# Binding a Low-Molecular-Weight Tyrosine Phosphatase: A Worked Example

The target is the low-molecular-weight protein-tyrosine phosphatase from *Haliangium ochraceum*, possibly one domain of it.

Target sequence: MTQPPSPSSSRNGLLFLSEGVSSSSQMAEGLARYIGPAHLAYHSASLITAPLHPLAVKAMREIGVDISEYRVKQIGEVDLGEISTVVKLYKKKRGTPRLPAGILSLSWPVGEPAKAGGDEEELLHTFRRTRDQIRELISRLF

Starting binder sequence: MLKYKFSEEEIKKYEGKPDRFIELIKKYIDSLSEEELQTHKVRLRFYASNPEFFEKVFNFLEKAR

Predicted starting complex, target first:
Amino acid sequence: MTQPPSPSSSRNGLLFLSEGVSSSSQMAEGLARYIGPAHLAYHSASLITAPLHPLAVKAMREIGVDISEYRVKQIGEVDLGEISTVVKLYKKKRGTPRLPAGILSLSWPVGEPAKAGGDEEELLHTFRRTRDQIRELISRLF
Amino acid sequence: MLKYKFSEEEIKKYEGKPDRFIELIKKYIDSLSEEELQTHKVRLRFYASNPEFFEKVFNFLEKAR
Repeated sequence: MTQPPSPSSSRNGLLFLSEGVSSSSQMAEGLARYIGPAHLAYHSASLITAPLHPLAVKAMREIGVDISEYRVKQIGEVDLGEISTVVKLYKKKRGTPRLPAGILSLSWPVGEPAKAGGDEEELLHTFRRTRDQIRELISRLF
Repeated sequence: MLKYKFSEEEIKKYEGKPDRFIELIKKYIDSLSEEELQTHKVRLRFYASNPEFFEKVFNFLEKAR
């Protein structure tokens, strides 16, 4: 957390927030960095602690986006003072944190590919579908 | 679909009729779901945070004749 980082000090953070087991927010961060405007700062966080899912990494690598080095953060580790918008990738869930006033939110309830049945190949296919759903949603936002 | 598209022809139709144009815009906004309205609020915030946006607008205004 350095100060002052750059001449731009405007509140320009876009935080993708997921439950965490499927790394959906990390996939969304990677997609947003790939697709979105350069003036925004993209972040990801999870409601629970879980490792970065290897099939999320694989699905993203297939489209040329490398998220393998992304650090998985819980929402409490994110400086919400830098965040203007939170995108919630989970369905309504009891116990989710209340956001500070002034932060706008969007709800994009996507599925949880890590919870799908099937073998690894079938699971990867589900990760690909979730990746593509998130890609479409991000593209429409911008 | 319930969404208005403001073509050049539609804008010209309301030329000189500001009260009727305002009513059209109000009707369009009222037709939006809360989710759609929220999405537009987020987009506006993104545009407002873009320093290149304001620079381009100022450059356009300086060069207008």

Every structure and every change in binding described here is computed, not measured in a laboratory.

## Helix 4 and the first helix

Trial 1 puts glutamate in place of Val42. This valine sits in the binder's helix 4 and packs against the target's Thr85, Leu104 and Leu106. Predicted affinity is lower, so the starting design remains the current lead. The model gives no reliable placement for the new side chain. A likely reason is that glutamate brings a negative charge to a spot where valine met mostly nonpolar neighbors.

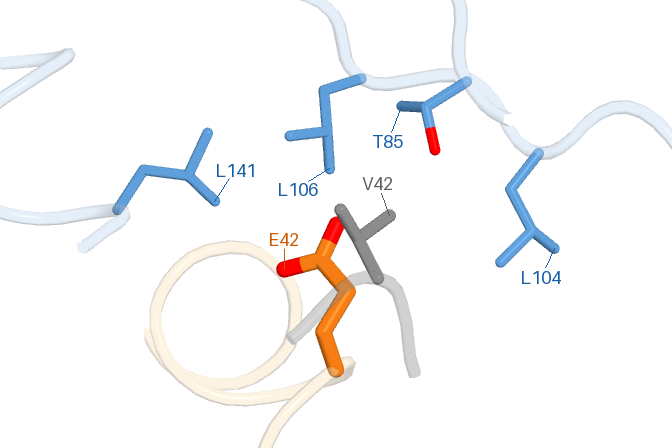
Glutamate in place of Val42, laid onto the earlier pose, with the old side chain gray, the new one orange, and the target's Thr85, Leu104, Leu106 and Leu141 blue. These views use one predicted model apiece and draw its polar contacts as dashes; the text goes by what most predictions agree on, which may be fewer bonds.

Trial 2 makes three edits at once: alanine in place of Tyr4, lysine in place of Gln38, and isoleucine in place of Phe46. Tyr4, in helix 1, has no steady contact with the target. Gln38, in helix 4, hydrogen-bonds through its side chain to the backbone of the target's Ser105 and packs on Leu106. Phe46, also in helix 4, packs on the target's Leu14, Leu40, Thr85, Leu141 and Phe142, while its own backbone hydrogen-bonds to His39. Predicted affinity is much higher, and all three edits carry forward in the new current lead.

The binder settles into a shifted pose. Ala4 still has no steady contact, and Lys38 only grazes Ser105 and Leu106. Ile46 keeps the backbone bond to His39 and packs on Leu40, Leu141 and Phe142. Elsewhere, the binder's Lys3 and Tyr47 gain side-chain hydrogen bonds to the backbones of the target's Ser139 and Phe142, and Phe58 now packs on Leu104. Ser49 and Asn50 let go of His39. The new contacts may account for the gain, but the trial cannot say which edit brings it.

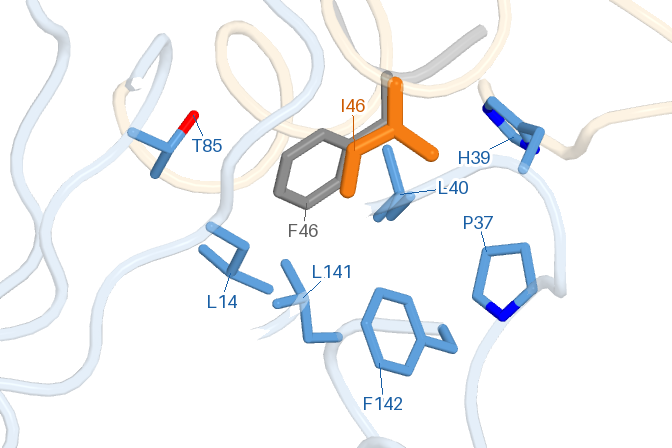
Isoleucine in place of Phe46, with the target's Leu14, Pro37, His39, Leu40, Thr85, Leu141 and Phe142.

## Helix 5 and Arg45

Trial 3 puts methionine in place of Asn59, a helix 5 residue that makes only slight contact with the target's Gln3. The edit is predicted to be very harmful, and the current lead stands. Met59 has no steady contact with the target, but so little was there to lose that the contacts do not explain the size of the drop.

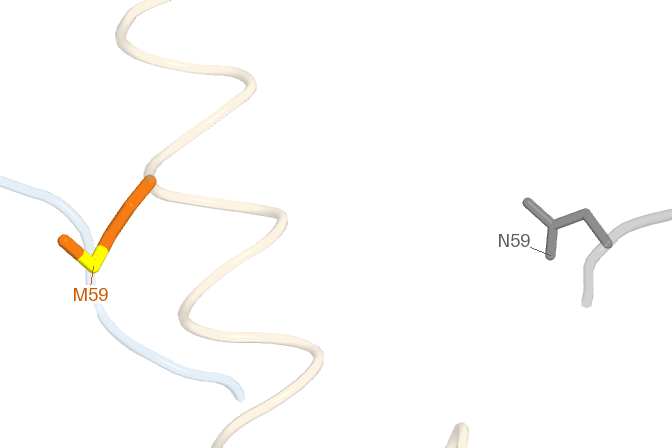
Methionine in place of Asn59, with the old binder laid onto the new pose and no target residue close enough to be drawn.

Trial 4 puts lysine in place of Arg45, which lies in helix 4 and packs on the target's Ser84 and Leu104. Predicted affinity is much lower, and the edit is dropped. The new side chain cannot be placed with confidence. Lysine keeps the positive charge, so loss of charge cannot be the reason, and the contacts offer no other.

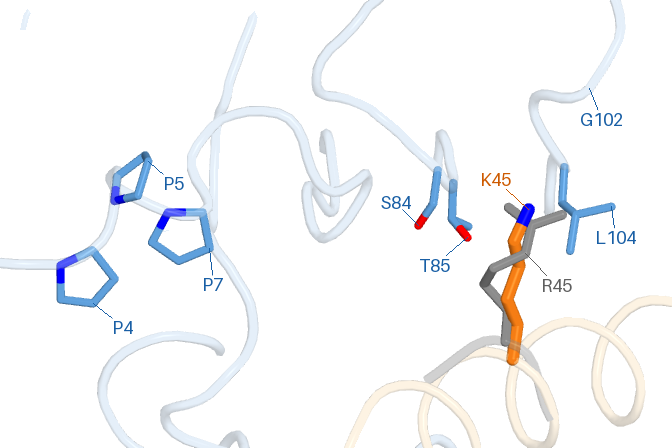
Lysine in place of Arg45, with the target's Pro4, Pro5, Pro7, Ser84, Thr85, Gly102 and Leu104.

Trial 5 combines threonine in place of Glu35, isoleucine in place of Phe54, and aspartate in place of Glu55. Glu35, in helix 4, lightly touches the target's Ser107. In helix 5, Phe54 packs on Pro4 and Pro7, and Glu55 on Gln3. Together the edits are predicted to be very harmful, and the lead is unchanged. The pose shifts, none of the three new residues holds a steady contact, and Lys3 loses its hydrogen bond to Ser139. Losing the aromatic ring of Phe54 beside the prolines may contribute, but the edits were not tested apart.

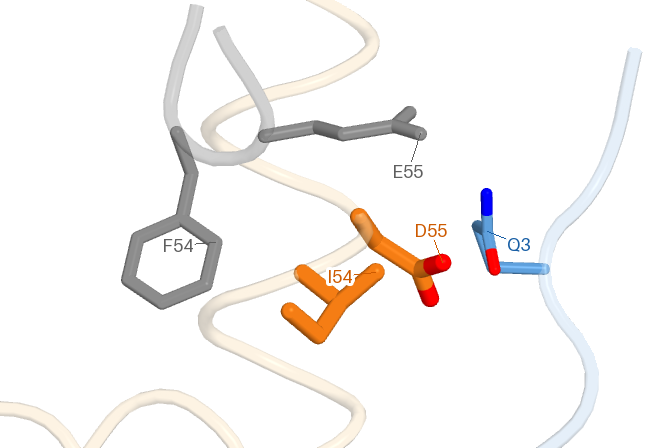
Isoleucine in place of Phe54 and aspartate in place of Glu55, with the old binder laid onto the new pose and the target's Gln3.

Trial 6 combines glutamine in place of Glu15, valine in place of Arg45, and asparagine in place of Glu55. Glu15, in helix 2, has no steady target contact; Arg45 packs on Ser84 and Leu104, and Glu55 on Gln3. Predicted affinity is much lower, and none of the edits is kept. No new side chain has a dependable position, so the loss cannot be traced to any one of them.

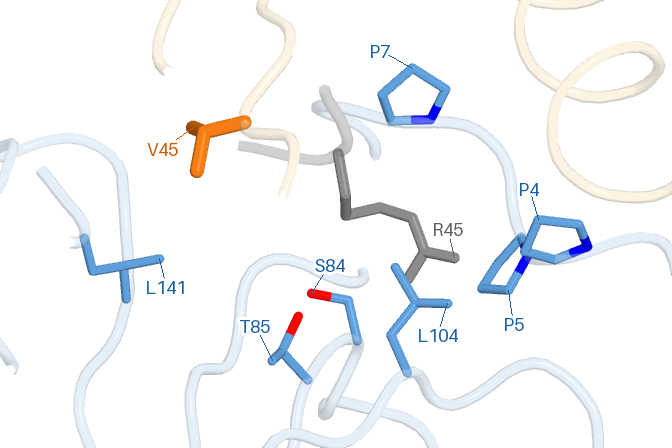
Valine in place of Arg45, laid onto the earlier pose, with the target's Pro4, Pro5, Pro7, Ser84, Thr85, Leu104 and Leu141.

Trial 7 returns to Arg45 alone, still packed on the target's Ser84 and Leu104, and puts aspartate there. This edit, too, is predicted to be very harmful, and the lead holds. Asp45 has no trustworthy placement. Aspartate is shorter and reverses the charge, and a negative group beside Leu104 is probably a poor match.

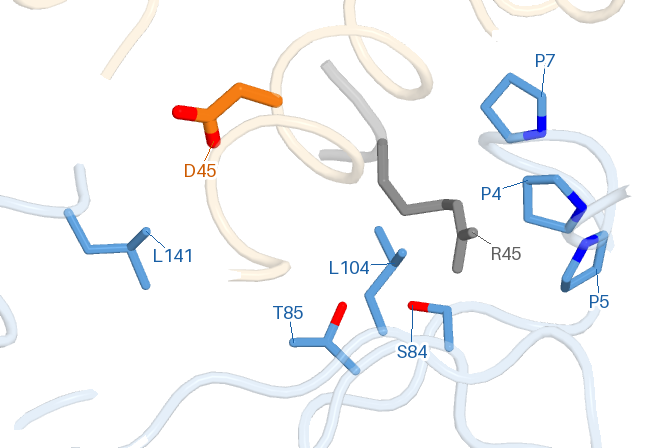
Aspartate in place of Arg45, laid onto the earlier pose, with the target's Pro4, Pro5, Pro7, Ser84, Thr85, Leu104 and Leu141.

Trial 8 makes three edits in helix 4: tyrosine in place of Glu35, leucine in place of Val42, and serine in place of Arg45. Glu35 brushes the target's Ser107, Val42 packs on Thr85, Leu104, Leu106 and Leu141, and Arg45 packs on Ser84 and Leu104. Predicted affinity falls far below that of the current lead, which stays. None of the new side chains is placed confidently, and the trial does not show which edit does the damage.

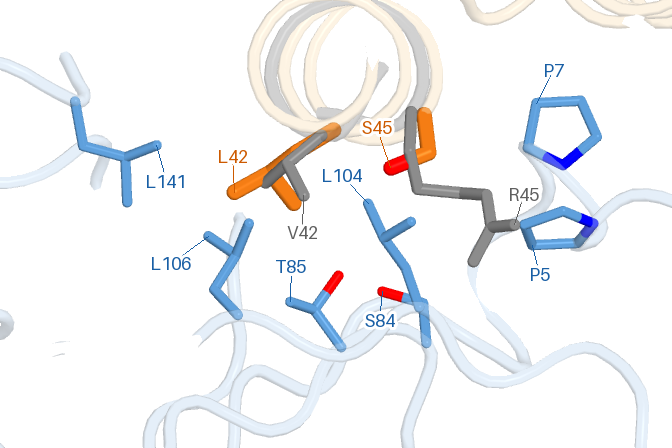
Leucine in place of Val42 and serine in place of Arg45, with the target's Pro5, Pro7, Ser84, Thr85, Leu104, Leu106 and Leu141.

## Across helices 4 and 5

Trial 9 puts tyrosine in place of Phe58, a helix 5 residue packed on the target's Pro4 and Leu104. The edit is predicted to be harmless, with affinity about the same, and the current lead keeps its phenylalanine. Tyr58 still packs on Leu104, though no longer on Pro4. Tyrosine retains an aromatic ring, which probably preserves the contact that matters more.

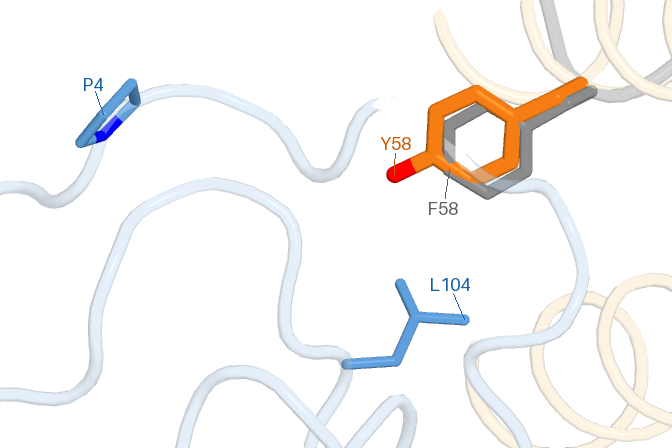
Tyrosine in place of Phe58, with the target's Pro4 and Leu104.

Trial 10 combines asparagine in place of Arg45, phenylalanine in place of Ile46, and tryptophan in place of Phe58. Arg45 packs on the target's Ser84 and Leu104. Ile46 packs on Leu40, Leu141 and Phe142 and hydrogen-bonds to His39 through its backbone. Phe58 packs on Pro4 and Leu104. Predicted affinity is lower, and the three edits are set aside.

Asn45 packs on Ser8 and Ser84, and its backbone bonds to Ser8. Phe46 keeps its predecessor's contacts and adds Leu14, while Trp58 packs on Pro5 and Leu104. Lys3 and Lys38 also gain side-chain hydrogen bonds, to the backbones of Arg140 and Ser105. More contacts, then, do not bring a better prediction here, and the contacts do not say why.

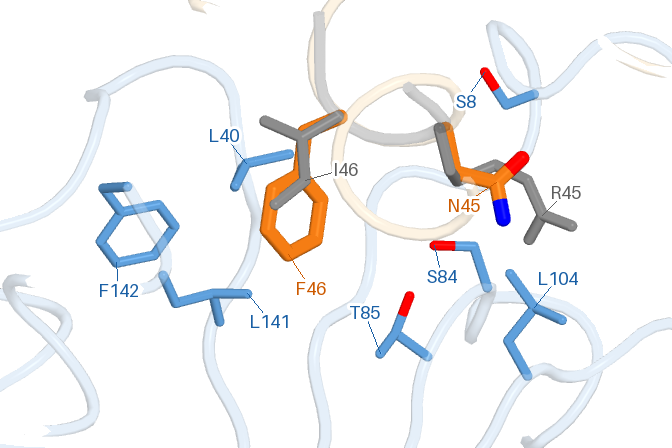
Phenylalanine in place of Ile46 and asparagine in place of Arg45, with the target's Ser8, Leu40, Ser84, Thr85, Leu104, Leu141 and Phe142.

## The two ends of the binder

Trial 11 puts leucine in place of Lys5, a helix 1 residue with no steady contact with the target. The edit is predicted to be helpful, and Leu5 joins the current lead. Leu5 does not touch the target steadily either. Nearby, the side chain of Lys3 now hydrogen-bonds to the backbone of the target's Arg140 instead of Ser139, and Arg43 packs on Leu141. The benefit is therefore probably indirect, though its route is unclear.

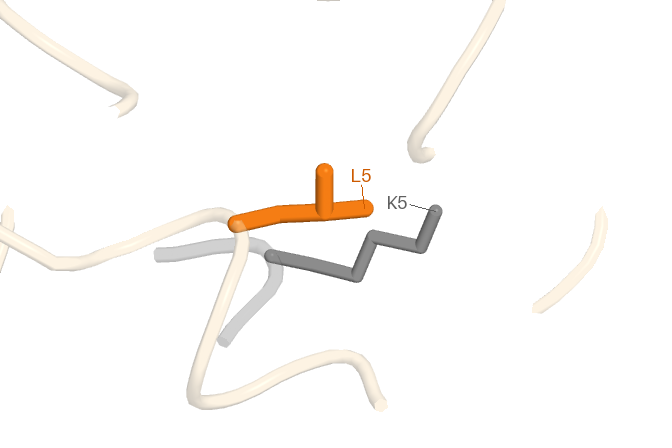
Leucine in place of Lys5, with no target residue close enough to be drawn.

Trial 12 puts methionine in place of Arg65, the last residue of the binder, which has no steady target contact. Predicted affinity is much lower, and the arginine stays. Met65 makes no steady contact, but the pose shifts. Lys3 and Tyr47 lose their hydrogen bonds to Arg140 and Phe142, while Arg45 gains one to the backbone of Ser84, and Ser49 and Asn50 regain His39. The lost bonds may matter, but why a change at this end moves the binder is not evident.

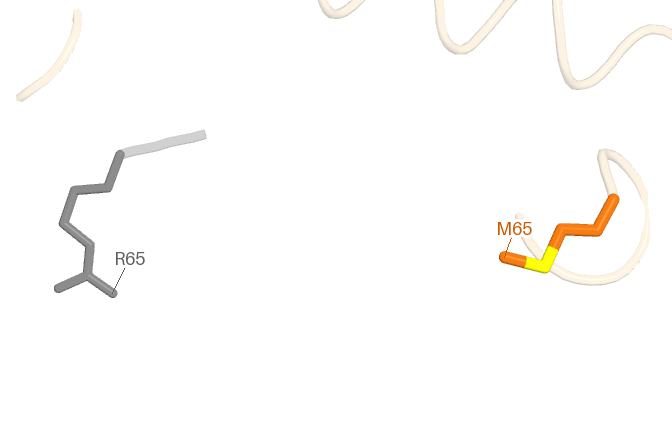
Methionine in place of Arg65, with the old binder laid onto the new pose and no target residue close enough to be drawn.

## The polar residues of helix 4

Trial 13 puts serine alone in place of Arg45, which packs on the target's Ser84 and Leu104. Predicted affinity is about the same, so the lead does not change. Ser45 only skims Thr85 and Leu104. A small, uncharged side chain appears to be tolerated here, even with little contact.

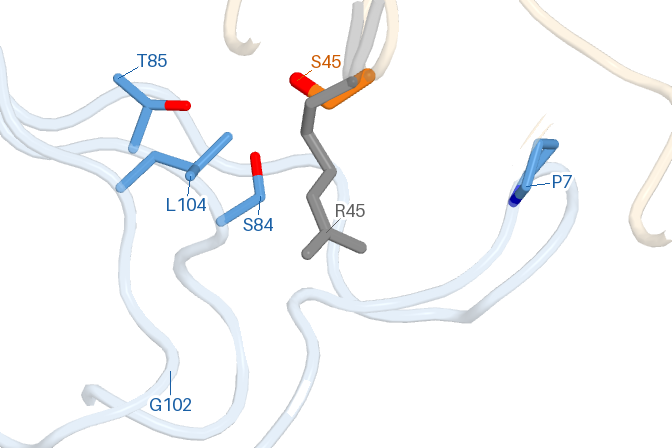
Serine in place of Arg45, with the target's Pro7, Ser84, Thr85, Gly102 and Leu104.

Trial 14 puts leucine in place of His40, which has no steady contact with the target. The edit is predicted to be very harmful, and histidine remains. Leu40 of the binder touches nothing steadily, yet the pose shifts, and both Lys3 and Arg43 lose their hydrogen bonds to the target's Arg140. Those losses may explain the drop, despite new contacts from Val42, Arg45 and Ser49.

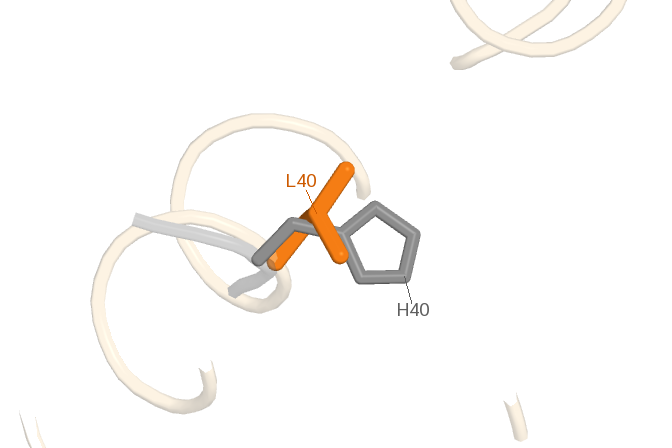
Leucine in place of His40, with no target residue close enough to be drawn.

Trial 15 puts methionine in place of Arg43, whose side chain hydrogen-bonds to the backbones of the target's Arg140 and Leu141 and also packs on Leu141. Predicted affinity is lower, and the lead keeps its arginine. Met43 still packs on Leu141, but the hydrogen bonds are gone, as is the one from Lys3 to Arg140. Methionine is nonpolar and poorly suited to replace those bonds, which is the likely reason.

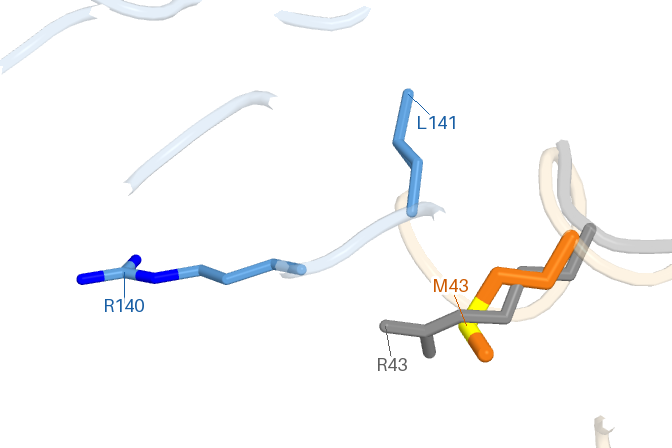
Methionine in place of Arg43, with the target's Arg140 and Leu141.

## Lys3, the loop and Arg43

Trial 16 puts arginine in place of Lys3, whose side chain hydrogen-bonds to the backbone of the target's Arg140. Predicted affinity is much lower, and lysine stays. Arg3 finds no steady contact, the pose shifts, and Arg43 no longer packs on Leu141. Both side chains are positively charged, so charge alone does not secure this contact; arginine's different size and shape may be at fault.

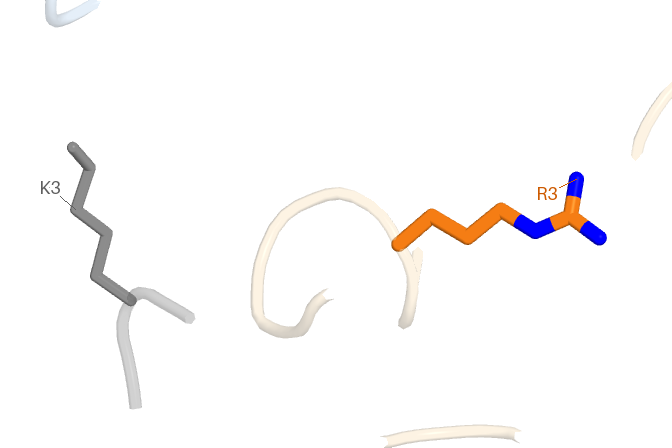
Arginine in place of Lys3, with the old binder laid onto the new pose and no target residue close enough to be drawn.

Trial 17 combines valine in place of Ile29, lysine in place of Ser49, and aspartate in place of Asn50. Ile29, in helix 3, and Asn50, in the loop after helix 4, have no steady target contact; Ser49, in the same loop, lightly touches Pro7. Predicted affinity is lower, and the edits are not kept. Lys49 and Asp50 each make only faint contact with Pro7, and Val29 makes none that is steady. These small differences do not explain the result.

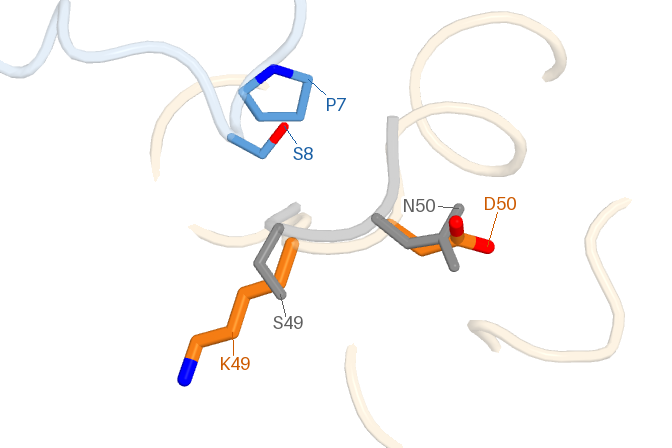
Lysine in place of Ser49 and aspartate in place of Asn50, with the target's Pro7 and Ser8.

Trial 18 puts lysine in place of Arg43, which hydrogen-bonds to the backbones of the target's Arg140 and Leu141 and packs on Leu141. Predicted affinity is lower, and arginine stays in the lead. Lys43 keeps the bond to Arg140 and the packing on Leu141 but loses the bond to Leu141, and Lys3 lets go of Arg140. Lysine has fewer hydrogen-bonding groups than arginine, which probably explains part of the loss.

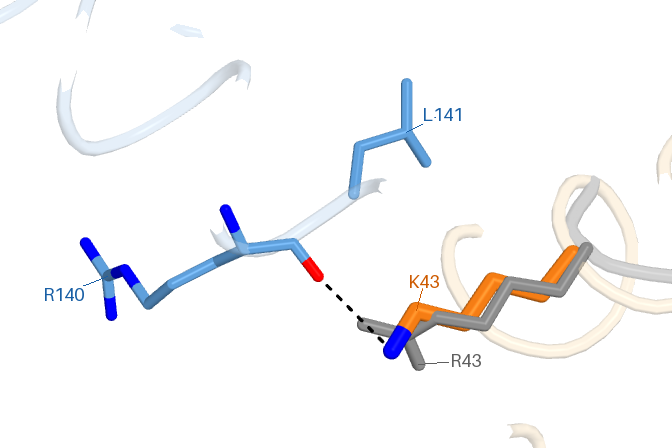
Lysine in place of Arg43, with the target's Arg140 and Leu141.

## The final design

The overall best is the lead set in Trial 11. It carries Ala4, Leu5, Lys38 and Ile46, and its predicted affinity is far higher than that of the starting design.

Final binder sequence: MLKALFSEEEIKKYEGKPDRFIELIKKYIDSLSEEELKTHKVRLRIYASNPEFFEKVFNFLEKAR

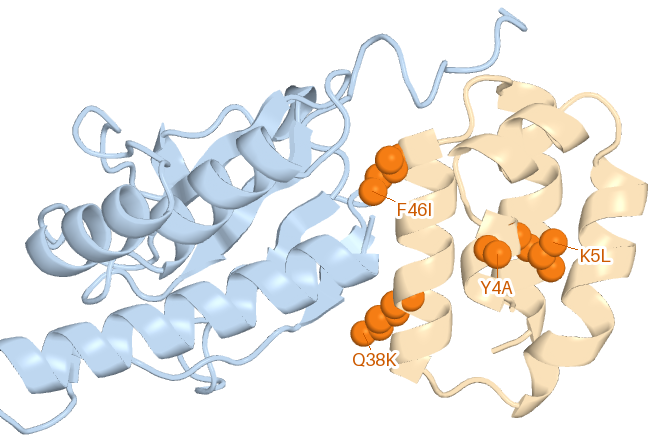
The whole final complex, with the target pale blue, the binder pale orange, and the side chains that differ from the start shown as orange spheres.

## What this target wants from a binder

The predictions favor a binder whose helix 4 carries much of the interface. Position 42 faces the target's Thr85, Leu104 and Leu106 and suits a nonpolar side chain such as valine; a negative charge there is best avoided. Position 43 favors arginine, which hydrogen-bonds to the backbones of Arg140 and Leu141, since neither lysine nor methionine matches it. Position 46 holds isoleucine in the best design, against Leu40 and Phe142, but phenylalanine was compared with it only alongside other edits.

Position 45 accepts arginine or, on its own, serine. Lysine and aspartate are predicted to be harmful there, while valine and asparagine were tried only in combinations. In helix 1, position 3 favors lysine, reaching the backbone of Arg140, over arginine. In helix 5, position 58 wants an aromatic ring against Leu104, with phenylalanine and tyrosine about equal. Phe54, beside the target's Pro7, is probably worth keeping, although its replacement was never tested alone.

Residues away from the interface matter too. Leucine is favored at position 5, while the edits tried at His40, Asn59 and Arg65 are predicted to be costly despite little or no direct contact. Positions like these are best changed one at a time, checking whether the whole pose moves.